Q: What are the two sequences?

A: The target is a bacterial thioredoxin-like fold domain-containing protein: MQFIVYTRRGDSHGATIAGLIRALLSSRMVAGHVQLIDDPDLLRMNYISNVPTVMLDGSYISSGYVPTRSELETAIDRRQQALALSRSVFENTGDSRRWRR

The starting design is a 73-residue minibinder: SLTKEEQFEAAMDEVAKIHPEYREIFKNNPRARQTFITLLERAKTPEAQVEAFEKMFDMVDAIRAGTFTGAAQ

This is the structural model for those sequences.
Amino acid sequence: MQFIVYTRRGDSHGATIAGLIRALLSSRMVAGHVQLIDDPDLLRMNYISNVPTVMLDGSYISSGYVPTRSELETAIDRRQQALALSRSVFENTGDSRRWRR
Amino acid sequence: SLTKEEQFEAAMDEVAKIHPEYREIFKNNPRARQTFITLLERAKTPEAQVEAFEKMFDMVDAIRAGTFTGAAQ
């Protein structure tokens, strides 16, 4: 599970969000990483026009606002559930081709 | 070799372990059920398979909010 927090230099909101994400991952015993990006060139190259912006595995959680604890919890839980469901439905059958006639 | 109905039931058996209330939601919304079956059939890569379940969550949110239009997000 890979989080990216886009922020501006000198803005403490990014560090606060990253800290909360790390605490949520730890309390849920979820393997993950949080990358904090405040480099204006990287923001431009990744098409980030608003900060803070929080992404999980390539999908937005929030853009231009600080996500709530509940929004972060839901994003983590749903990503975990989707990964587990995909394994249970597709990988545990041993042959996903039969699934997709 | 599974029929569409069998594919839905197999997936819903696993989903209902986490969200048992989803069975009634999809029973009461045949368009959402059909959309989910289509997402499962089109999920050819591991990431698309994961995405099918993430879109399922979005559909249920839309149904609960009264905003579901019958299209996958």

Q: Where do they meet?

A: Mainly along the target's helical stretch from R78 to W99, which presents arginines at one end and hydrophobic side chains such as L85, V89 and F90 farther on. The binder faces it chiefly with helices 1 and 4. All structures and binding outcomes here are computational estimates, and none has been measured.

Q: Binder L40, in helix 3, rests on target F90, while E54, in helix 4, forms a salt bridge with target R79 and touches A82. Does L40R+E54R weaken the predicted interaction?

A: No, it is essentially unaffected. The binder shifts, R40 only grazes target V89, and R54 hydrogen-bonds to target S59. That bond and another from binder E14 to target S88 may offset the lost contacts. The starting design remains the current lead.

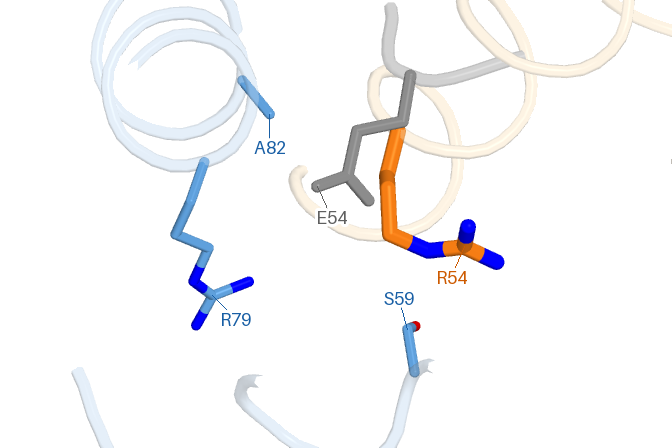
E54R is shown near target S59, R79 and A82, with the old side chain gray, the new one orange and target residues blue. In every panel, a dashed line is a polar contact in that particular model; a bond that most other predictions lack is treated as absent in the text.

Q: Binder S1 has no lasting contact, while F53, in helix 4, lies against target A82, L85, S86, V89 and F90. Is S1T+F53L predicted to bind more tightly than the current lead?

A: No, far less tightly, so it is dropped. T1 also stays clear of the target, and L53 keeps A82, L85 and S86 but misses V89 and F90. Leucine probably cannot span the patch that the ring covers.

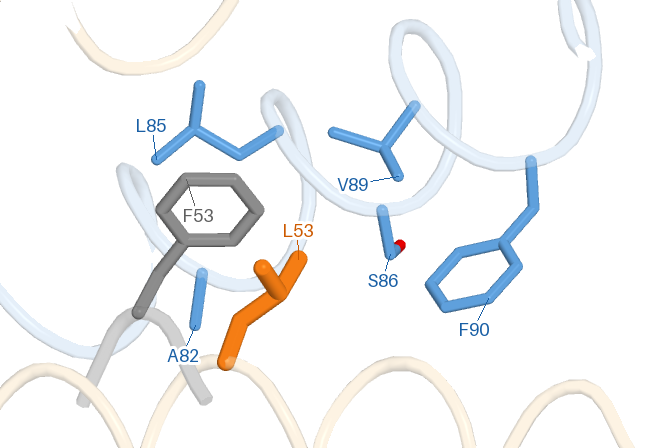
F53L is shown with target A82, L85, S86, V89 and F90.

Q: Binder Q7, in helix 1, touches target W99, and E41, in helix 3, makes no steady contact. Does Q7R+E41D hurt predicted binding?

A: No, it is essentially unchanged, and the current lead stays. R7 forms a salt bridge with target D95 but also presses against the positively charged target R98, which D41 brushes. Despite new backbone hydrogen bonds to R98, attraction and repulsion may roughly cancel.

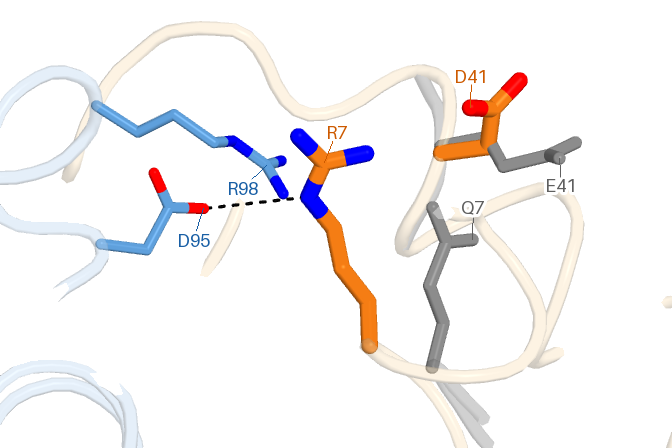
Q7R+E41D is shown near target D95 and R98, with the old binder laid onto the new pose.

Q: Binder Q7 sits on target W99, and F57, in helix 4, on target R78, Q81 and A82. True or false: Q7F+F57Y makes a weaker predicted binder.

A: False, it becomes stronger and is now the current lead. F7 reaches target V89 and F90 as well as W99, plausibly burying more hydrophobic surface. Y57 keeps a ring against target R78 and hydrogen-bonds to Q81. Either replacement, or both, could account for the gain.

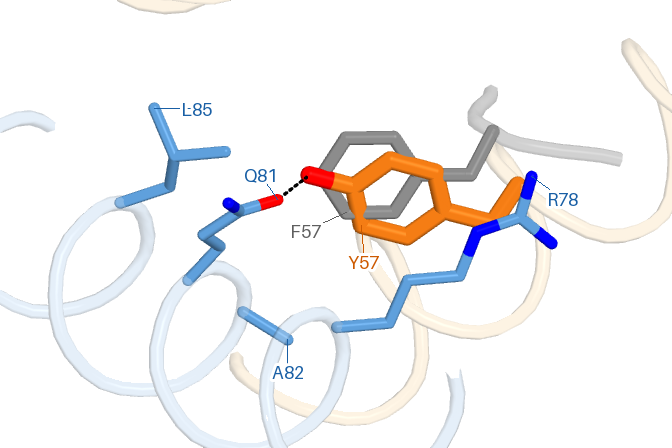
F57Y is shown with target R78, Q81, A82 and L85.

Q: Binder L40 touches target F90, and V50, in helix 4, nestles against target A82, L83 and S86. What is the predicted consequence of L40I+V50N for target engagement?

A: Probably much weaker engagement, so the candidate is discarded. I40 touches target F90 and W99, while N50 keeps L83 and hydrogen-bonds to S86. The binder moves, and its F53 loses target F90. A polar amide may be a poor match for the largely nonpolar spot around position 50.

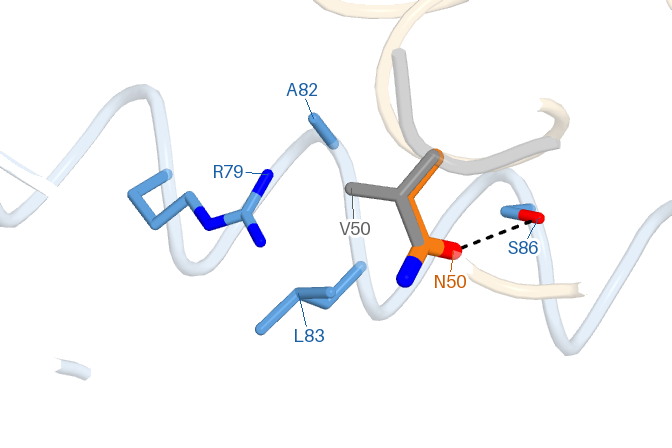
V50N is shown with target R79, A82, L83 and S86.

Q: Binder L40 meets target F90, and F53 spans the target patch from A82 to F90. Does L40F+F53I weaken the modelled interaction?

A: Yes, greatly, and neither replacement is kept. F40 meets target V89, but I53 reaches only A82, L85 and S86. In the altered pose, binder F7 also loses target V89 and F90. As with leucine, a smaller aliphatic side chain at 53 seems to leave the patch partly uncovered.

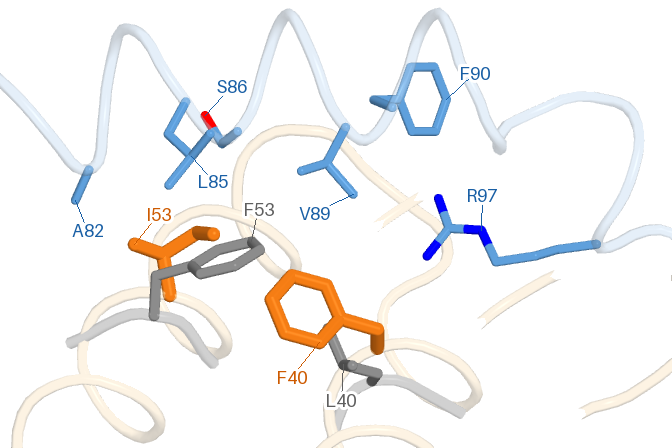
F53I+L40F is shown with target A82, L85, S86, V89, F90 and R97.

Q: Binder F53 covers that same patch, and M56, also in helix 4, just brushes target L85. Is F53Q+M56I expected to bind more tightly than the current lead?

A: No, far less tightly, and it is set aside. No reliable placement emerges, so the new contacts are unknown. Exchanging an aromatic ring for a polar amide at the hydrophobic center is a plausible cause, though M56I may contribute.

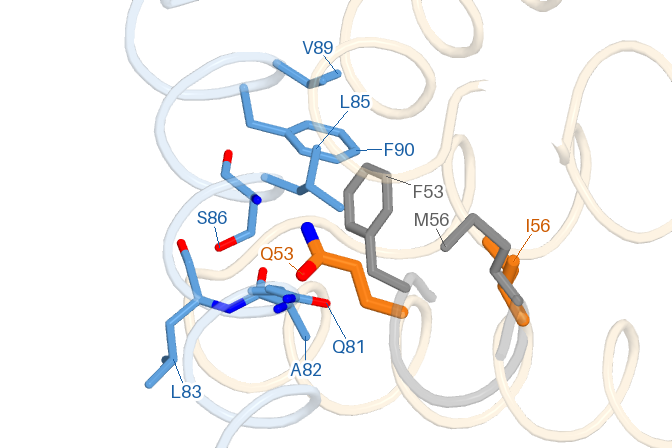
F53Q+M56I is laid onto the earlier design's pose near target A82, L85, S86, V89 and F90.

Q: Binder L2, in the opening loop, touches target W99, and F7 contacts target V89, F90 and W99. Does L2A+F7H hurt computed binding?

A: Yes, badly, so the current lead stands. Neither A2 nor H7 holds a steady contact, and as the binder moves, its L40 and F53 lose target F90. A shorter side chain and a more polar ring likely remove the hydrophobic support at this end.

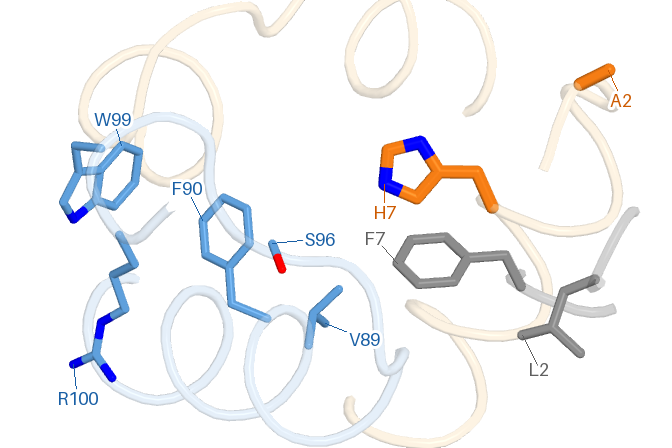
F7H+L2A is shown with target V89, F90, S96, W99 and R100.

Q: Binder E54 pairs with target R79 and touches A82, while Y57 leans on target R78 and hydrogen-bonds to Q81. True or false: E54K+Y57D makes a weaker predicted binder.

A: True, far weaker, and it is rejected. The docking is too uncertain to assign contacts. Lysine puts positive charge near the target's arginines, but arginine at 54 is tolerated in an earlier candidate, so losing the ring at 57 may matter more.

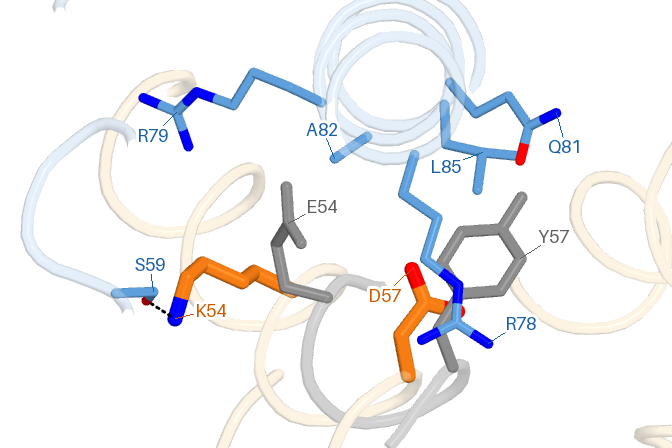
E54K+Y57D is shown with target S59, R78, R79, Q81, A82 and L85.

Q: Binder L40 rests on target F90, and V50 on target A82, L83 and S86. What should L40F+V50M do to predicted engagement?

A: Probably weaken it greatly, leaving the current lead in place. The model finds no dependable binding arrangement. Both side chains grow, so crowding is possible, but there are no contacts to confirm it.

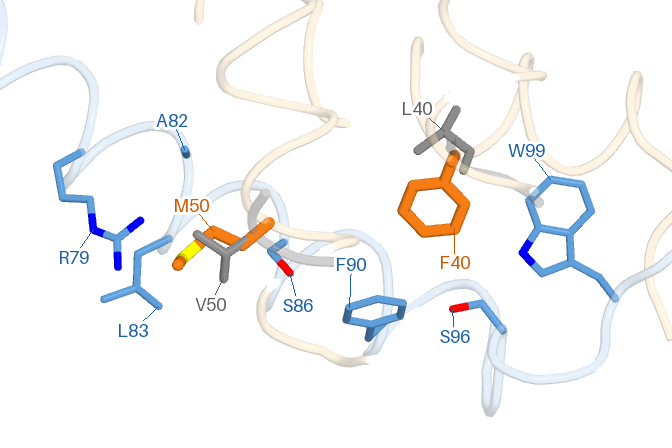
V50M+L40F is shown with target R79, A82, L83, S86, F90, S96 and W99.

Q: In binder helix 1, A10 touches target W99, and I18 touches target Q81 and L85. Does A10L+I18V weaken the predicted interaction?

A: Yes, it does, so the pair is dropped. L10 meets target T93 instead, and V18 keeps Q81 but loses L85. Binder F7 and A11 also lose target F90 and V89, respectively. Added bulk at one position and shorter reach at the other may reseat the helix less snugly.

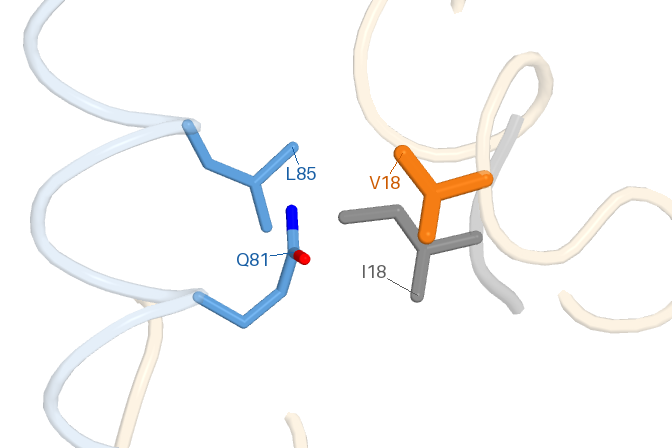
I18V is shown with target Q81 and L85.

Q: Binder A11, in helix 1, sits against target V89, and D61, in helix 4, forms a salt bridge with target R78. Is A11Y+D61Y predicted to bind more tightly than the current lead?

A: No, much less tightly, and it goes no further. Its position on the target is unresolved. Tyrosine may be too large for the space alanine occupies, and D61Y removes the charge that pairs with R78, but the effects cannot be separated.

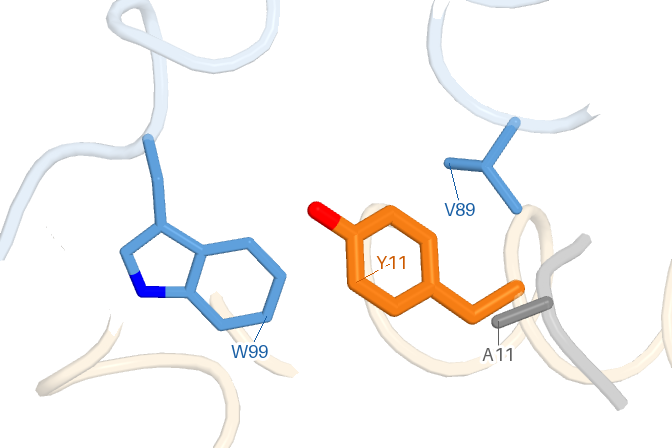
A11Y is shown with target V89 and W99.

Q: Binder A10 contacts target W99, and Q49, in helix 4, contacts target F90. Does A10M+Q49V hurt modelled binding?

A: Yes, it hurts, and the current lead is retained. M10 lies against target N92 and T93, and V49 against S86 and F90. The pose changes, with binder A11 and E14 losing target V89 and F7 losing F90. As with leucine, a larger residue at 10 may displace helix 1.

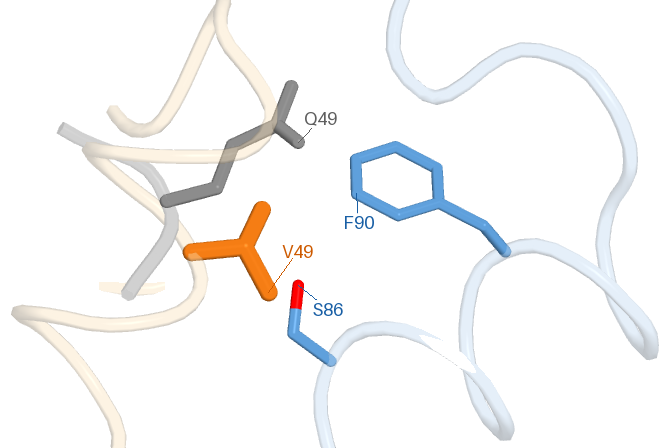
Q49V is shown with target S86 and F90.

Q: Binder Q49 touches target F90, and its neighbor V50 touches target A82, L83 and S86. True or false: Q49L+V50A makes a weaker predicted binder.

A: False, it becomes stronger and takes over as the current lead. L49 lies on target S86 and V89, while A50 keeps A82 and L83. The binder resettles: its F7 and L40 leave target F90, L2 and F7 gain target T93, and E14 hydrogen-bonds to target N92. A small residue beside a larger hydrophobic one may seat helix 4 better, though neither can be credited alone.

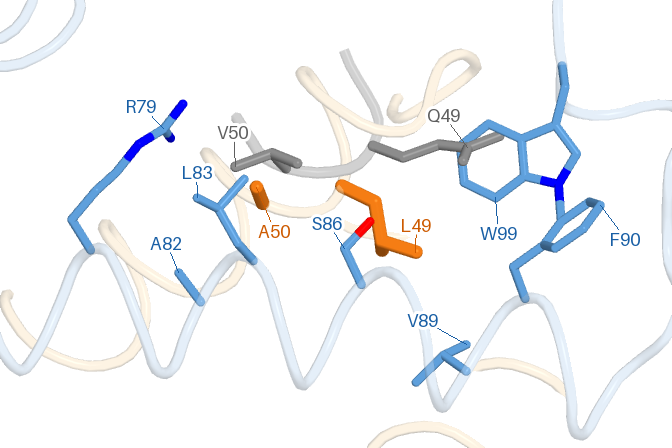
V50A+Q49L is shown with target R79, A82, L83, S86, V89, F90 and W99.

Q: Binder S1 now grazes target R97, and E47, in helix 4, forms a salt bridge with target R79. What is the expected effect of S1A+E47L on engagement?

A: Probably weaker engagement, so it is not carried forward. A1 only skims target S96 and W99, and L47 hardly reaches R79. Losing the charge pair seems the likelier cause, since position 1 makes so little contact either way.

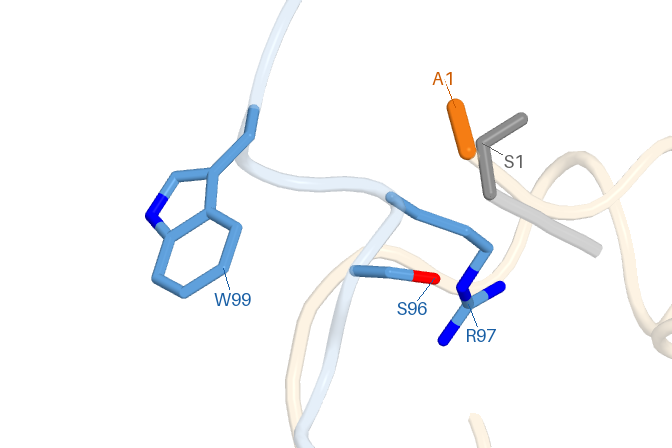
S1A is shown with target S96, R97 and W99.

Q: Binder A11 now lightly touches target V89, and the backbone of L40 hydrogen-bonds to target R98. Does A11R+L40F weaken the computed interaction?

A: Yes, severely, and the current lead holds. R11 lies on target V89 and T93, while F40 has no lasting contact. The binder shifts, its F7 losing both V89 and T93 and its L2 losing T93. The long arginine may take the surface those hydrophobic residues use, although every candidate with L40F fares poorly in the predictions.

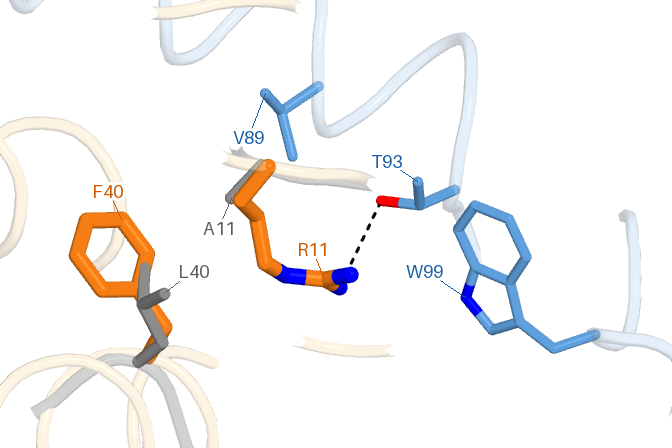
A11R+L40F is shown with target V89, T93 and W99.

Q: Binder F7 contacts target V89, T93 and R98, while E54 pairs with target R79 and touches A82. Is F7Y+E54V expected to bind more tightly than the current lead?

A: No, less tightly, so both are discarded. Y7 keeps target V89 and T93 and trades R98 for W99. V54 merely brushes target S59, R79 and A82, and binder E47 loses its salt bridge too. Target R79 is left without either acidic partner, and valine may be too short to compensate through packing.

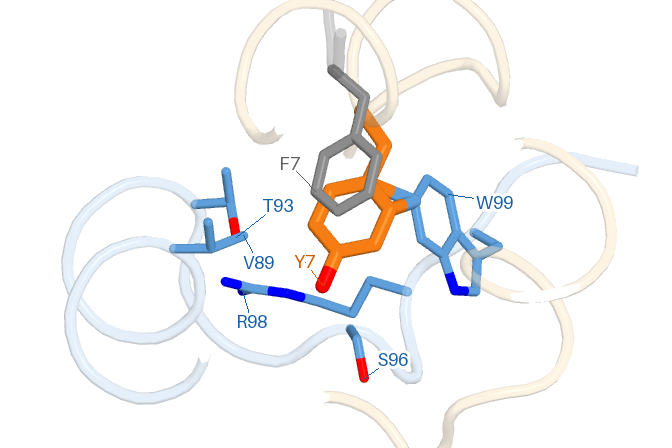
F7Y is shown with target V89, T93, S96, R98 and W99.

Q: Binder E51, in helix 4, has no steady contact, and E54 forms its salt bridge with target R79 beside A82. Does E51Q+E54L hurt predicted binding?

A: No, it helps, and this candidate becomes the current lead. Q51 hydrogen-bonds to target S59 and the backbone of target D57. L54 lies against target R78, R79 and A82, while binder E47 still pairs with R79. Leucine plausibly exploits the arginines' nonpolar stems, though the gain belongs to the two replacements together.

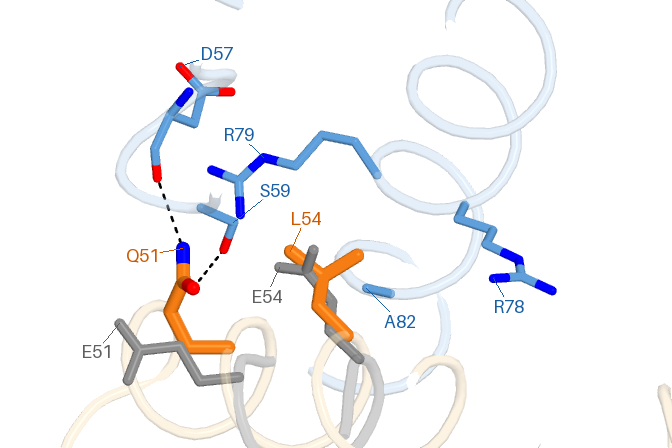
E54L+E51Q is shown with target D57, S59, R78, R79 and A82.

Q: Which design is best overall?

A: That last one, carrying Q7F+Q49L+V50A+E51Q+E54L+F57Y. It is predicted to bind far better than the starting design, with a confidently modelled interface. Its sequence is: SLTKEEFFEAAMDEVAKIHPEYREIFKNNPRARQTFITLLERAKTPEALAQAFLKMYDMVDAIRAGTFTGAAQ

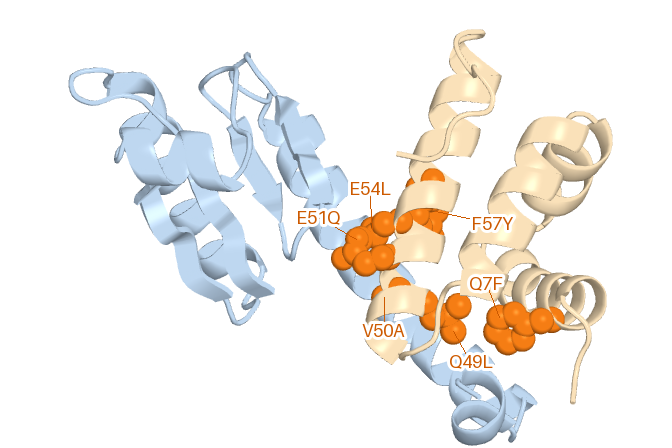
The whole final complex is shown with the target pale blue, the binder pale orange and side chains that differ from the start as orange spheres.

Q: What does this target want from a binder?

A: The predictions favor hydrophobic cover along the target helix. Binder F53 provides the central ring over target A82, L85, S86 and V89, flanked by leucine at 49 and a small alanine at 50. Binder F7 and L2 cover the target's T93 end, while V15 and I18 rest on target L85.

Around that core, they favor binder acids at 47 and 61 for target R79 and R78, with leucine at 54 against those arginines. Binder Y57, Q51 and E14 supply hydrogen bonds to target Q81, S59 and N92, respectively.

Because the replacements come in pairs, the cautions are inferences. The predictions argue against losing the phenyl ring at binder 7 or 53 or the aromatic at 57, enlarging 10 or 11, placing phenylalanine at 40, making 50 polar or longer, and leaving target R79 without an acidic partner unless other contacts compensate.